Antibody Fv variants against a RidA family protein

The target is a RidA family protein: MTLERTAVNPVAWSQELGFNQGELVSGETRTLYISGQTAMSAEGRPEHDGDIAAQLALSLDNVEGVLAAAGMSLGNLVRLNVYTTDVDALFPHYGVLAARLAAAAVAPTTTMLQVTRLAVPGQLVELEATAVA

The starting antibody Fv is: VH: QVQLVQSGAEVKKPGASVKVSCKAFGYTFTDYYIHWVRQAPGQGLEWVGWINAANGITRYAQKFQGRVTMTRDTSISTAYMELSRLRSDDTAVYYCARSQIGFFSYFDSWGQGTMVTVSS VL: DIQMTQSPSSVSASVGDRVTIACQASQYIGFMLNWYQQRPGKAPQLLIYAASSLESGVPSRFSGSGSGTDFTLTINSLQPEDFATYYCQQGDGSLPTFGGGTKLEIK

Here is the predicted structure of the unmutated complex.
């Protein structure tokens, strides 16, 4: 079986923003479910208190760390969930995430939601992802 | 230092085309949109369109649909705007500006502007 | 398109004055409102993004406020270098639009 990934866009507006409306996956042999990643150091210490842009960057670094441990990269992402305590504070810095996805030539299906708080005090953003190969 | 450097002033006749360039320095060109914004003499700012430097996808203001083409060359970190079938009311300073890719556009760096004069 | 209405179109003020400039969006844009300063013959420069966040290097006498549809730029203790034209710009979605501008003149 050969992996096939087909972007499914009955409307085009999301492609301008760096994500697909849907993605049809067939022929995958490995699926990686990635737990929510926040701005945690390798020692489990929360980092970048008060700095949502730096927290987003480190959260994505941590997603990449899990991908690399599974022999994958950002290009393998098919699904991305972005949870934040403050959407309005995140939007001016969304380019931190969008640029890295664009550099990896990937436009995963994406949901962004505002939540009252994240589980770790001081964390402002959390990334949950799914990858295929 | 982030810098956008634009091509020099142009004088054109009605019906001609003009192509303005915008070369990016000091950042990863493919991480951002490049927007084009014009300003007629004594007038305000008017958005023309954007290009995603990574993949070349464009969006144009309705007023310019069919007359404007935006392109880029990632090997030299340069964006281009070409405006065709010029008329006298296209006389303006044309700026390039960058914004992040995503849901919220703000222009944190601007080129110096390129004066395009359309006269008979 | 989201229309941006900026008022006043011009204001005359003295050094040391407090000046406010208003900007209204034709629909809800949350905090996706930016302010630019343009000196004569120069490109615009980002002053405030996301309604109230000061761009790096912008003096603290500038402040922005508002959300939804109604926004304000405030300049406290006006300085000689602040005499310029100010533009608001909405950044919601893929079609940014500008206000008509406010020219701030020395009295």
């Amino acid at each position: 079986m050969t992996l096939e990934r087909t972007a499914v866009n009955p409307v085009a507006w999301s492609q301008e923003l760096g994500f697909n409306q849907g993605e049809l996956v067939s022929g995958e042999t490995r699926t990686l479910y990635i737990s929510g990643q926040t701005a945690m150091s390798a020692e489990g210490r929360p980092e970048h208190d008060g700095d949502i842009a730096a927290q987003l960057a480190l959260s994505l670094d941590n997603v990449e760390g899990v991908l690399a441990a599974a022999g994958m990269s950002l290009g393998n992402l098919v699904r991305l969930n972005v949870y934040t305590t403050d959407v309005d504070a995140l939007f001016p810095h969304y380019g931190v995430l969008a640029a890295r996805l664009a550099a990896a030539a990937v436009a995963p299906t994406t949901t962004m939601l505002q939540v009252t708080r994240l589980a770790v005090p001081g964390q402002l953003v959390e990334l949950e992802a799914t990858a295929v190969a | 230092q982030v810098q956008l450097v634009q091509s020099g002033a142009e004088v054109k006749k009605p019906g001609a085309s003009v192509k303005v360039s915008c070369k990016a320095f000091g950042y990863t060109f493919t991480d951002y949109y490049i927007h084009w914004v014009r300003q007629a003499p004594g007038q305000g700012l008017e958005w023309v369109g954007w290009i995603n430097a990574a993949n070349g996808i464009t969006r144009y203001a309705q007023k310019f649909q069919g007359r404007v083409t935006m392109t880029r060359d990632t090997s030299i970190s340069t964006a281009y705007m070409e405006l065709s079938r010029l008329r006298s009311d296209d006389t303006a300073v044309y700026y390039c500006a960058r914004s992040q890719i995503g849901f919220f556009s703000y222009f944190d760096s601007w080129g110096q502007g390129t004066m395009v004069t359309v006269s008979s | 398109d989201i229309q941006m209405t900026q008022s006043p179109s011009s204001v005359s003020a003295s050094v040391g004055d407090r000046v406010t400039i208003a900007c209204q969006a034709s629909q809800y844009i949350g905090f996706m409102l930016n302010w630019y300063q343009q000196r004569p013959g120069k490109a615009p420069q980002l002053l405030i993004y996301a309604a109230s966040s000061l761009e790096s290097g912008v003096p603290s006498r500038f402040s922005g406020s508002g959300s939804g549809t109604d926004f304000t730029l405030t300049i406290n203790s006006l300085q000689p270098e602040d005499f310029a034209t100010y533009y608001c710009q909405q950044g919601d979605g893929s079609l940014p639009t500008f206000g008509g501008g406010t020219k701030l003149e020395i009295k």

Binder residues carry H: for the heavy chain or L: for the light chain, and target residues have no prefix. Numbering is sequential along each chain. All structures and outcomes here are computed, and none has been confirmed by experiment.

The site is largely helical and has two parts. In one, E16 forms a salt bridge with H:R59, lies against H:W50 and hydrogen bonds through its backbone to H:Y33. The other runs from D88 to A102, where CDR-H3 meets F91, P92, Y94, G95 and A98, with the light chain alongside at D88, F91 and P92. Each round is compared with the parent, the best design up to that point.

Round 1 makes the substitution H:I101L, and the interface is predicted to become much stronger. This CDR-H3 residue rests against A98 both before and after, so the contacts alone do not explain the gain. Leucine branches farther from the backbone than isoleucine and may fit more easily against the small helical alanine. H:I101L is carried forward.

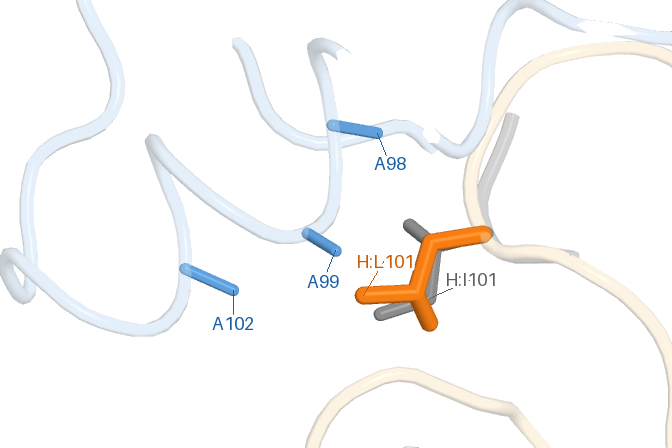
H:I101L beside A98, A99 and A102, with the old side chain gray, the new one orange and target residues blue. Throughout, dashed lines are the polar contacts of just the one model drawn; a bond that most other predictions lack is treated as absent in the text.

Round 2 combines H:I57L with L:F31W, and predicted affinity is far lower than the parent's. In CDR-H2, H:I57 has no steady contact, and leucine only grazes Q15. In CDR-L1, tryptophan keeps the phenylalanine's packing against D88, adds a hydrogen bond to it and reaches F91 and P92. These added contacts do not account for the loss, and neither substitution is tested alone. Both are dropped.

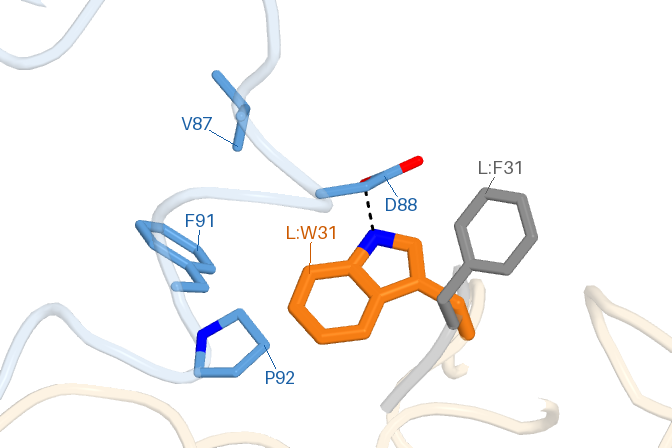
L:F31W with V87, D88, F91 and P92.

Round 3 tests H:F104V, and the mutant is expected to bind far less avidly than the parent. The CDR-H3 phenylalanine covers F91 and P92, whereas the valine variant cannot be placed reliably on the target. A short, branched side chain probably cannot span the two rings. H:F104 stays.

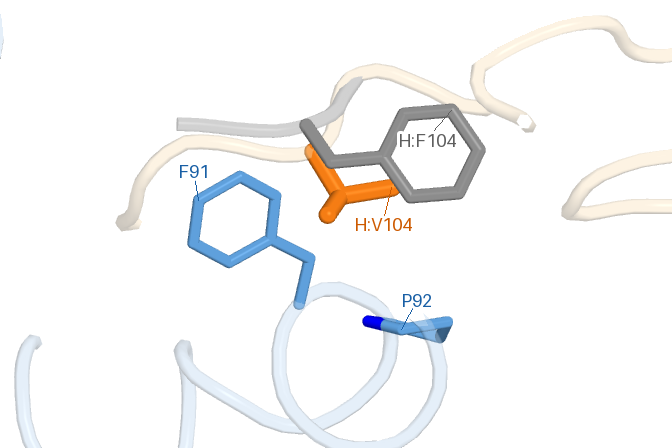
H:F104V laid onto the parent's pose, beside F91 and P92.

In round 4, with H:Y106P, the binder ranks far below the parent in predicted binding. This CDR-H3 tyrosine lies against P92 and hydrogen bonds to its backbone. With proline, no dependable binding arrangement emerges. Proline has no hydrogen bond donor and restricts the backbone, so it may both remove the contact and distort the loop. The tyrosine is kept.

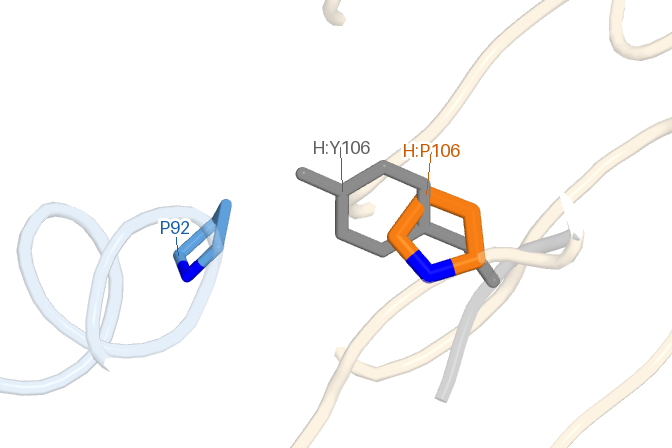
H:Y106P laid onto the parent's pose, beside P92.

Round 5 introduces H:A54L, which leaves the Fv a weaker predicted binder. The CDR-H2 alanine just brushes A102, while leucine packs against it. The fuller contact brings no benefit, perhaps because the loop has to shift to accommodate the larger side chain. The parent is unchanged.

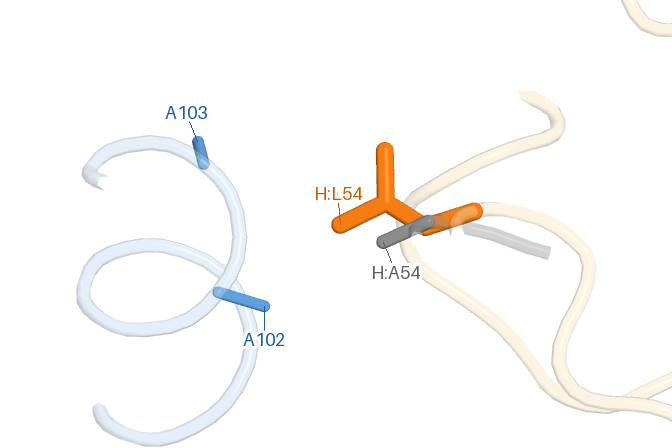
H:A54L next to A102 and A103.

Round 6 pairs H:R59K with H:F103L, and next to the parent this variant is predicted to bind worse. Lysine in CDR-H2 preserves both the salt bridge and the packing with E16. In CDR-H3, H:F103 spans both parts of the site, touching L17, F19, F91, Y94 and the strand residue M112, while leucine retains only L17 and F91. Poorer filling of this hydrophobic patch is a plausible cause, though the lysine may also contribute. Neither substitution is kept.

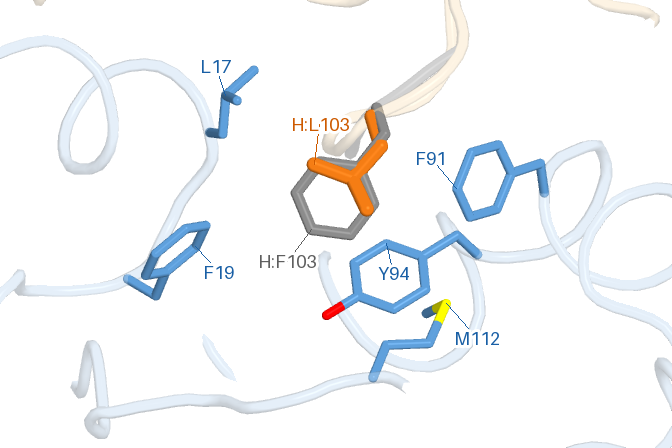
H:F103L among L17, F19, F91, Y94 and M112.

Under L:G93W, in round 7, the modelled interface becomes stronger. The CDR-L3 glycine hardly reaches L17, but tryptophan settles against W13 and L17 and hydrogen bonds to E16. An indole seems well suited here, offering a broad face to the nonpolar side chains and an NH to the glutamate. Elsewhere, H:I57 gains contact with Q15 and E16, while H:F103 loses F19 and M112. This variant becomes the parent.

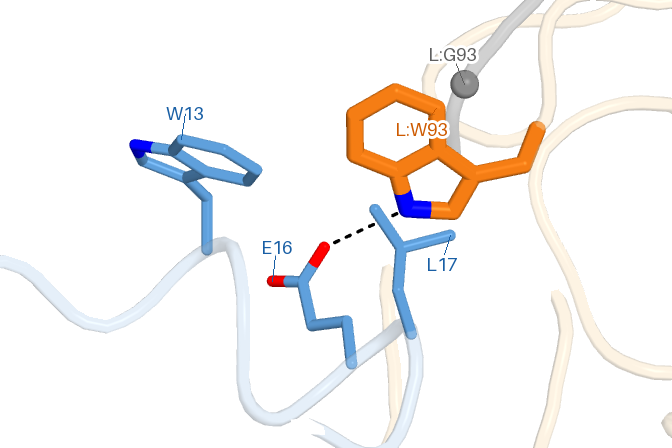
L:G93W with W13, E16 and L17.

Round 8 makes H:I57T and H:Y106N, and computed affinity is far lower than the parent's. Threonine stays against E16 but gives up Q15, and asparagine loses the tyrosine's hold on P92. In CDR-H3, H:Q100 also loses its packing on P92 and its hydrogen bonds to the backbone of F91 and Y94. New hydrogen bonds form from H:N52 and H:N55 to the backbone of E16 and Q15, respectively, and from L:Y28 to D88. They apparently cannot make up for the loosened CDR-H3, although the two substitutions' effects are not separated. The pair is set aside.

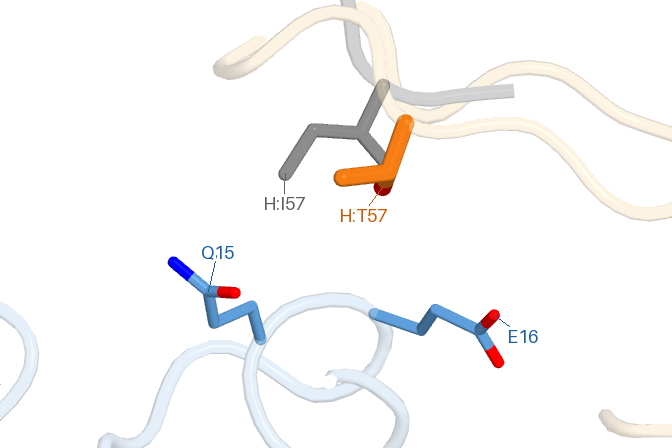
H:I57T beside Q15 and E16.

Round 9 tries H:R59F, a mutant expected to bind much less avidly than the parent. Arginine pairs with E16, and with phenylalanine the position of the Fv on the target becomes uncertain. The likely problem is a lost salt bridge, compounded by a bulky nonpolar ring next to the carboxylate. H:R59 remains.

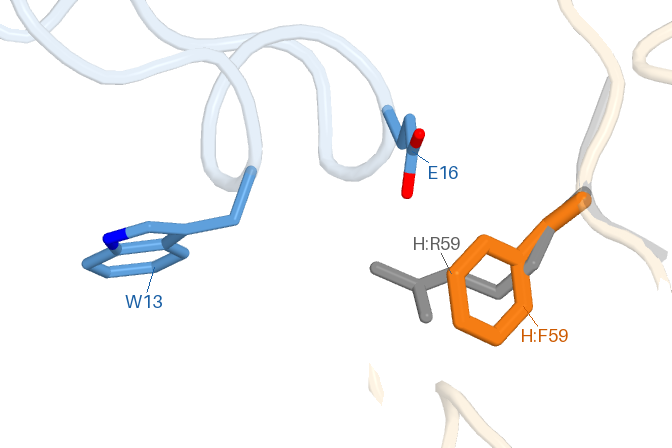
H:R59F with W13 and E16.

With H:D31E, in round 10, the binder ranks alongside the parent in predicted binding. Either acidic side chain in this CDR-H1 position rests on A99. Alanine offers no charged partner, so the extra reach presumably has little to gain. The parent keeps its aspartate.

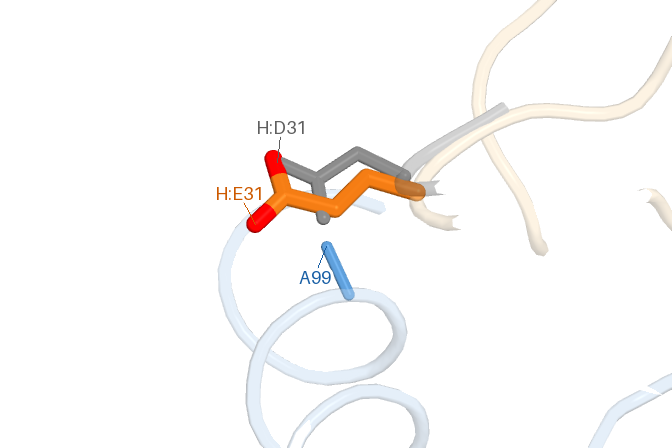
H:D31E next to A99.

Round 11 combines H:Y33I and H:Q100Y, leaving a far weaker predicted binder. In the parent, H:Y33 of CDR-H1 hydrogen bonds to the E16 backbone. H:Q100 bonds to the backbone of F91, Y94 and G95 while lying against P92 and G95. The variant has no reliable placement. Isoleucine has no polar side-chain group, and tyrosine is unlikely to reproduce the bonds of a slim amide, so either or both could be responsible. Neither goes forward.

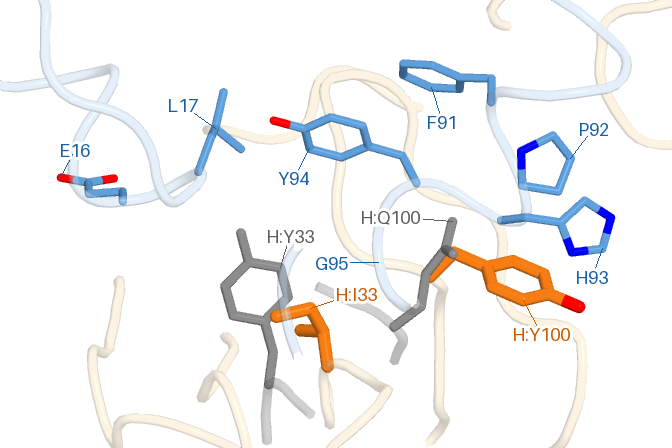
H:Q100Y and H:Y33I with E16, L17 and F91 through G95.

Round 12 brings H:N52Y and L:F31K, and the variant is predicted to bind about as well as the parent. In CDR-H2, tyrosine turns a marginal touch on E16 into packing. Lysine lies against D88 as phenylalanine does, with no salt bridge seen despite the opposite charges. The substitutions may each be neutral or may offset one another. The parent stands.

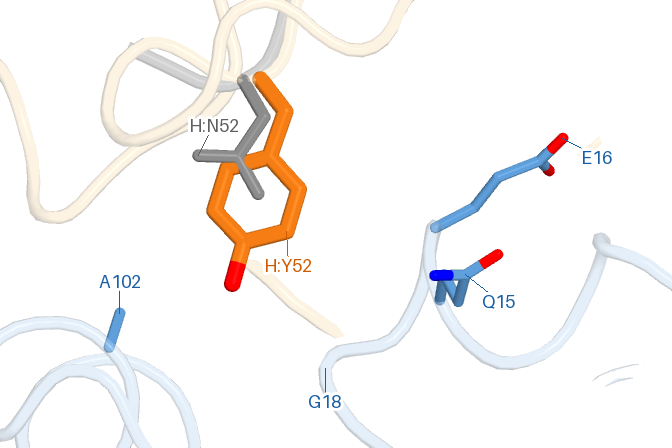
H:N52Y with Q15, E16, G18 and A102.

Round 13 pairs H:Y33R with L:F31K, and the interface is predicted to become stronger. Arginine keeps the hydrogen bond to the E16 backbone, and lysine keeps the contact with D88. H:F103 regains M112, while H:I57 loses E16. Both substitutions put positive charge near an acidic target residue, which may help even without a new salt bridge. Round 12 hints that the arginine matters, but neither round isolates a substitution. Both are carried forward.

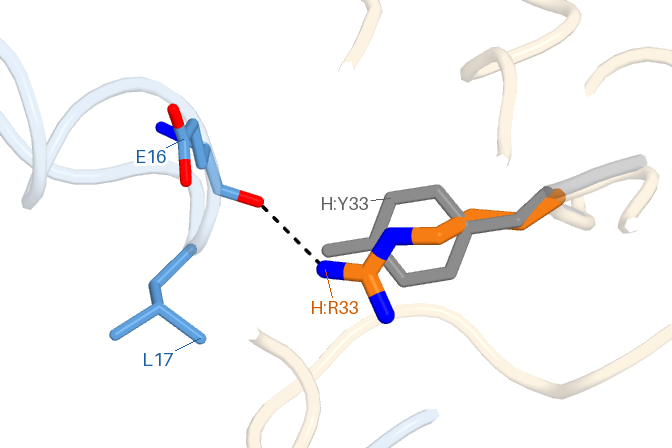
H:Y33R beside E16 and L17.

Round 14 makes H:R59S, and predicted affinity is lower than the parent's. Serine has no steady target contact in place of the salt bridge to E16. L:W93 also loses its hydrogen bond to E16, and H:I57 comes away from Q15. This suggests that the arginine helps hold neighbouring contacts in place as well as supplying charge. It is retained.

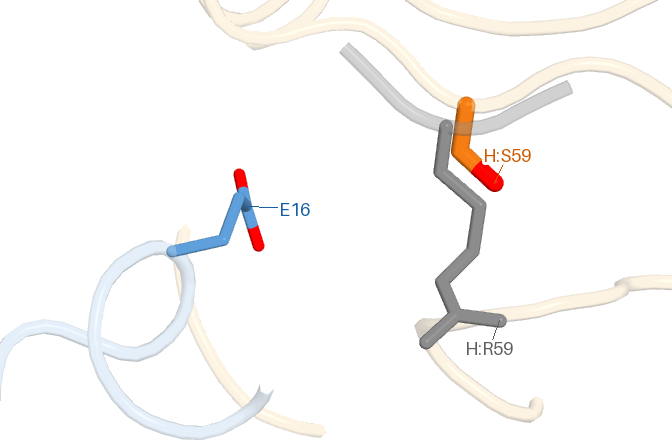
H:R59S next to E16.

Round 15 joins H:I57L to H:F104M, and the mutant is expected to bind much as the parent does. Leucine touches Q15 as isoleucine does, and methionine preserves the packing on F91 and P92. Unlike valine, methionine is plausibly long and flexible enough to stand in for the ring. The result also points tentatively to L:F31W as the trouble in round 2, though the parent there is different. Neither substitution is adopted.

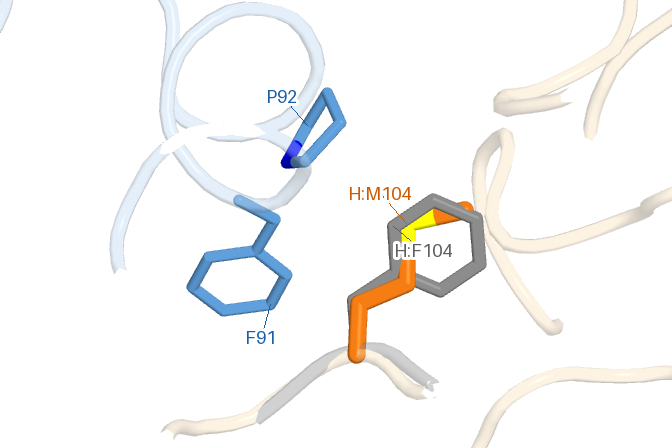
H:F104M with F91 and P92.

The best design overall comes from round 13 and carries H:Y33R, H:I101L, L:F31K and L:G93W. Its modelled interface is confident, and it is predicted to bind far better than the start.

Its sequence is: VH: QVQLVQSGAEVKKPGASVKVSCKAFGYTFTDYRIHWVRQAPGQGLEWVGWINAANGITRYAQKFQGRVTMTRDTSISTAYMELSRLRSDDTAVYYCARSQLGFFSYFDSWGQGTMVTVSS VL: DIQMTQSPSSVSASVGDRVTIACQASQYIGKMLNWYQQRPGKAPQLLIYAASSLESGVPSRFSGSGSGTDFTLTINSLQPEDFATYYCQQGDWSLPTFGGGTKLEIK

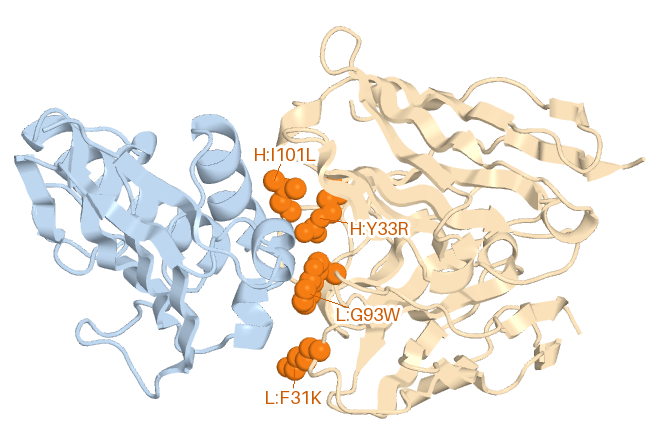
The whole final complex, with the target pale blue, the binder pale orange and side chains that differ from the start as orange spheres.

Against this target, the predictions favor a closely fitted, mostly hydrophobic CDR-H3. That means leucine at H:101 against A98, phenylalanine at H:103 between L17 and F91, and phenylalanine or possibly methionine at H:104 over F91 and P92. H:Q100 and H:Y106 add hydrogen bonds to the target backbone. The evidence for H:100 and H:103 comes only from paired substitutions.

Around E16, they favor arginine at H:59 for the salt bridge and tryptophan at L:93 to cover W13 and L17. Arginine at H:33 and lysine at L:31, facing E16 and D88, are favored as a pair, while H:31 accepts either acidic residue. They argue against removing the charge at H:59, shrinking H:104 to valine, placing proline at H:106 or enlarging H:54 to leucine. Added contacts alone are a poor guide to predicted affinity, especially when they come at the expense of the CDR-H3 hold on F91 through G95.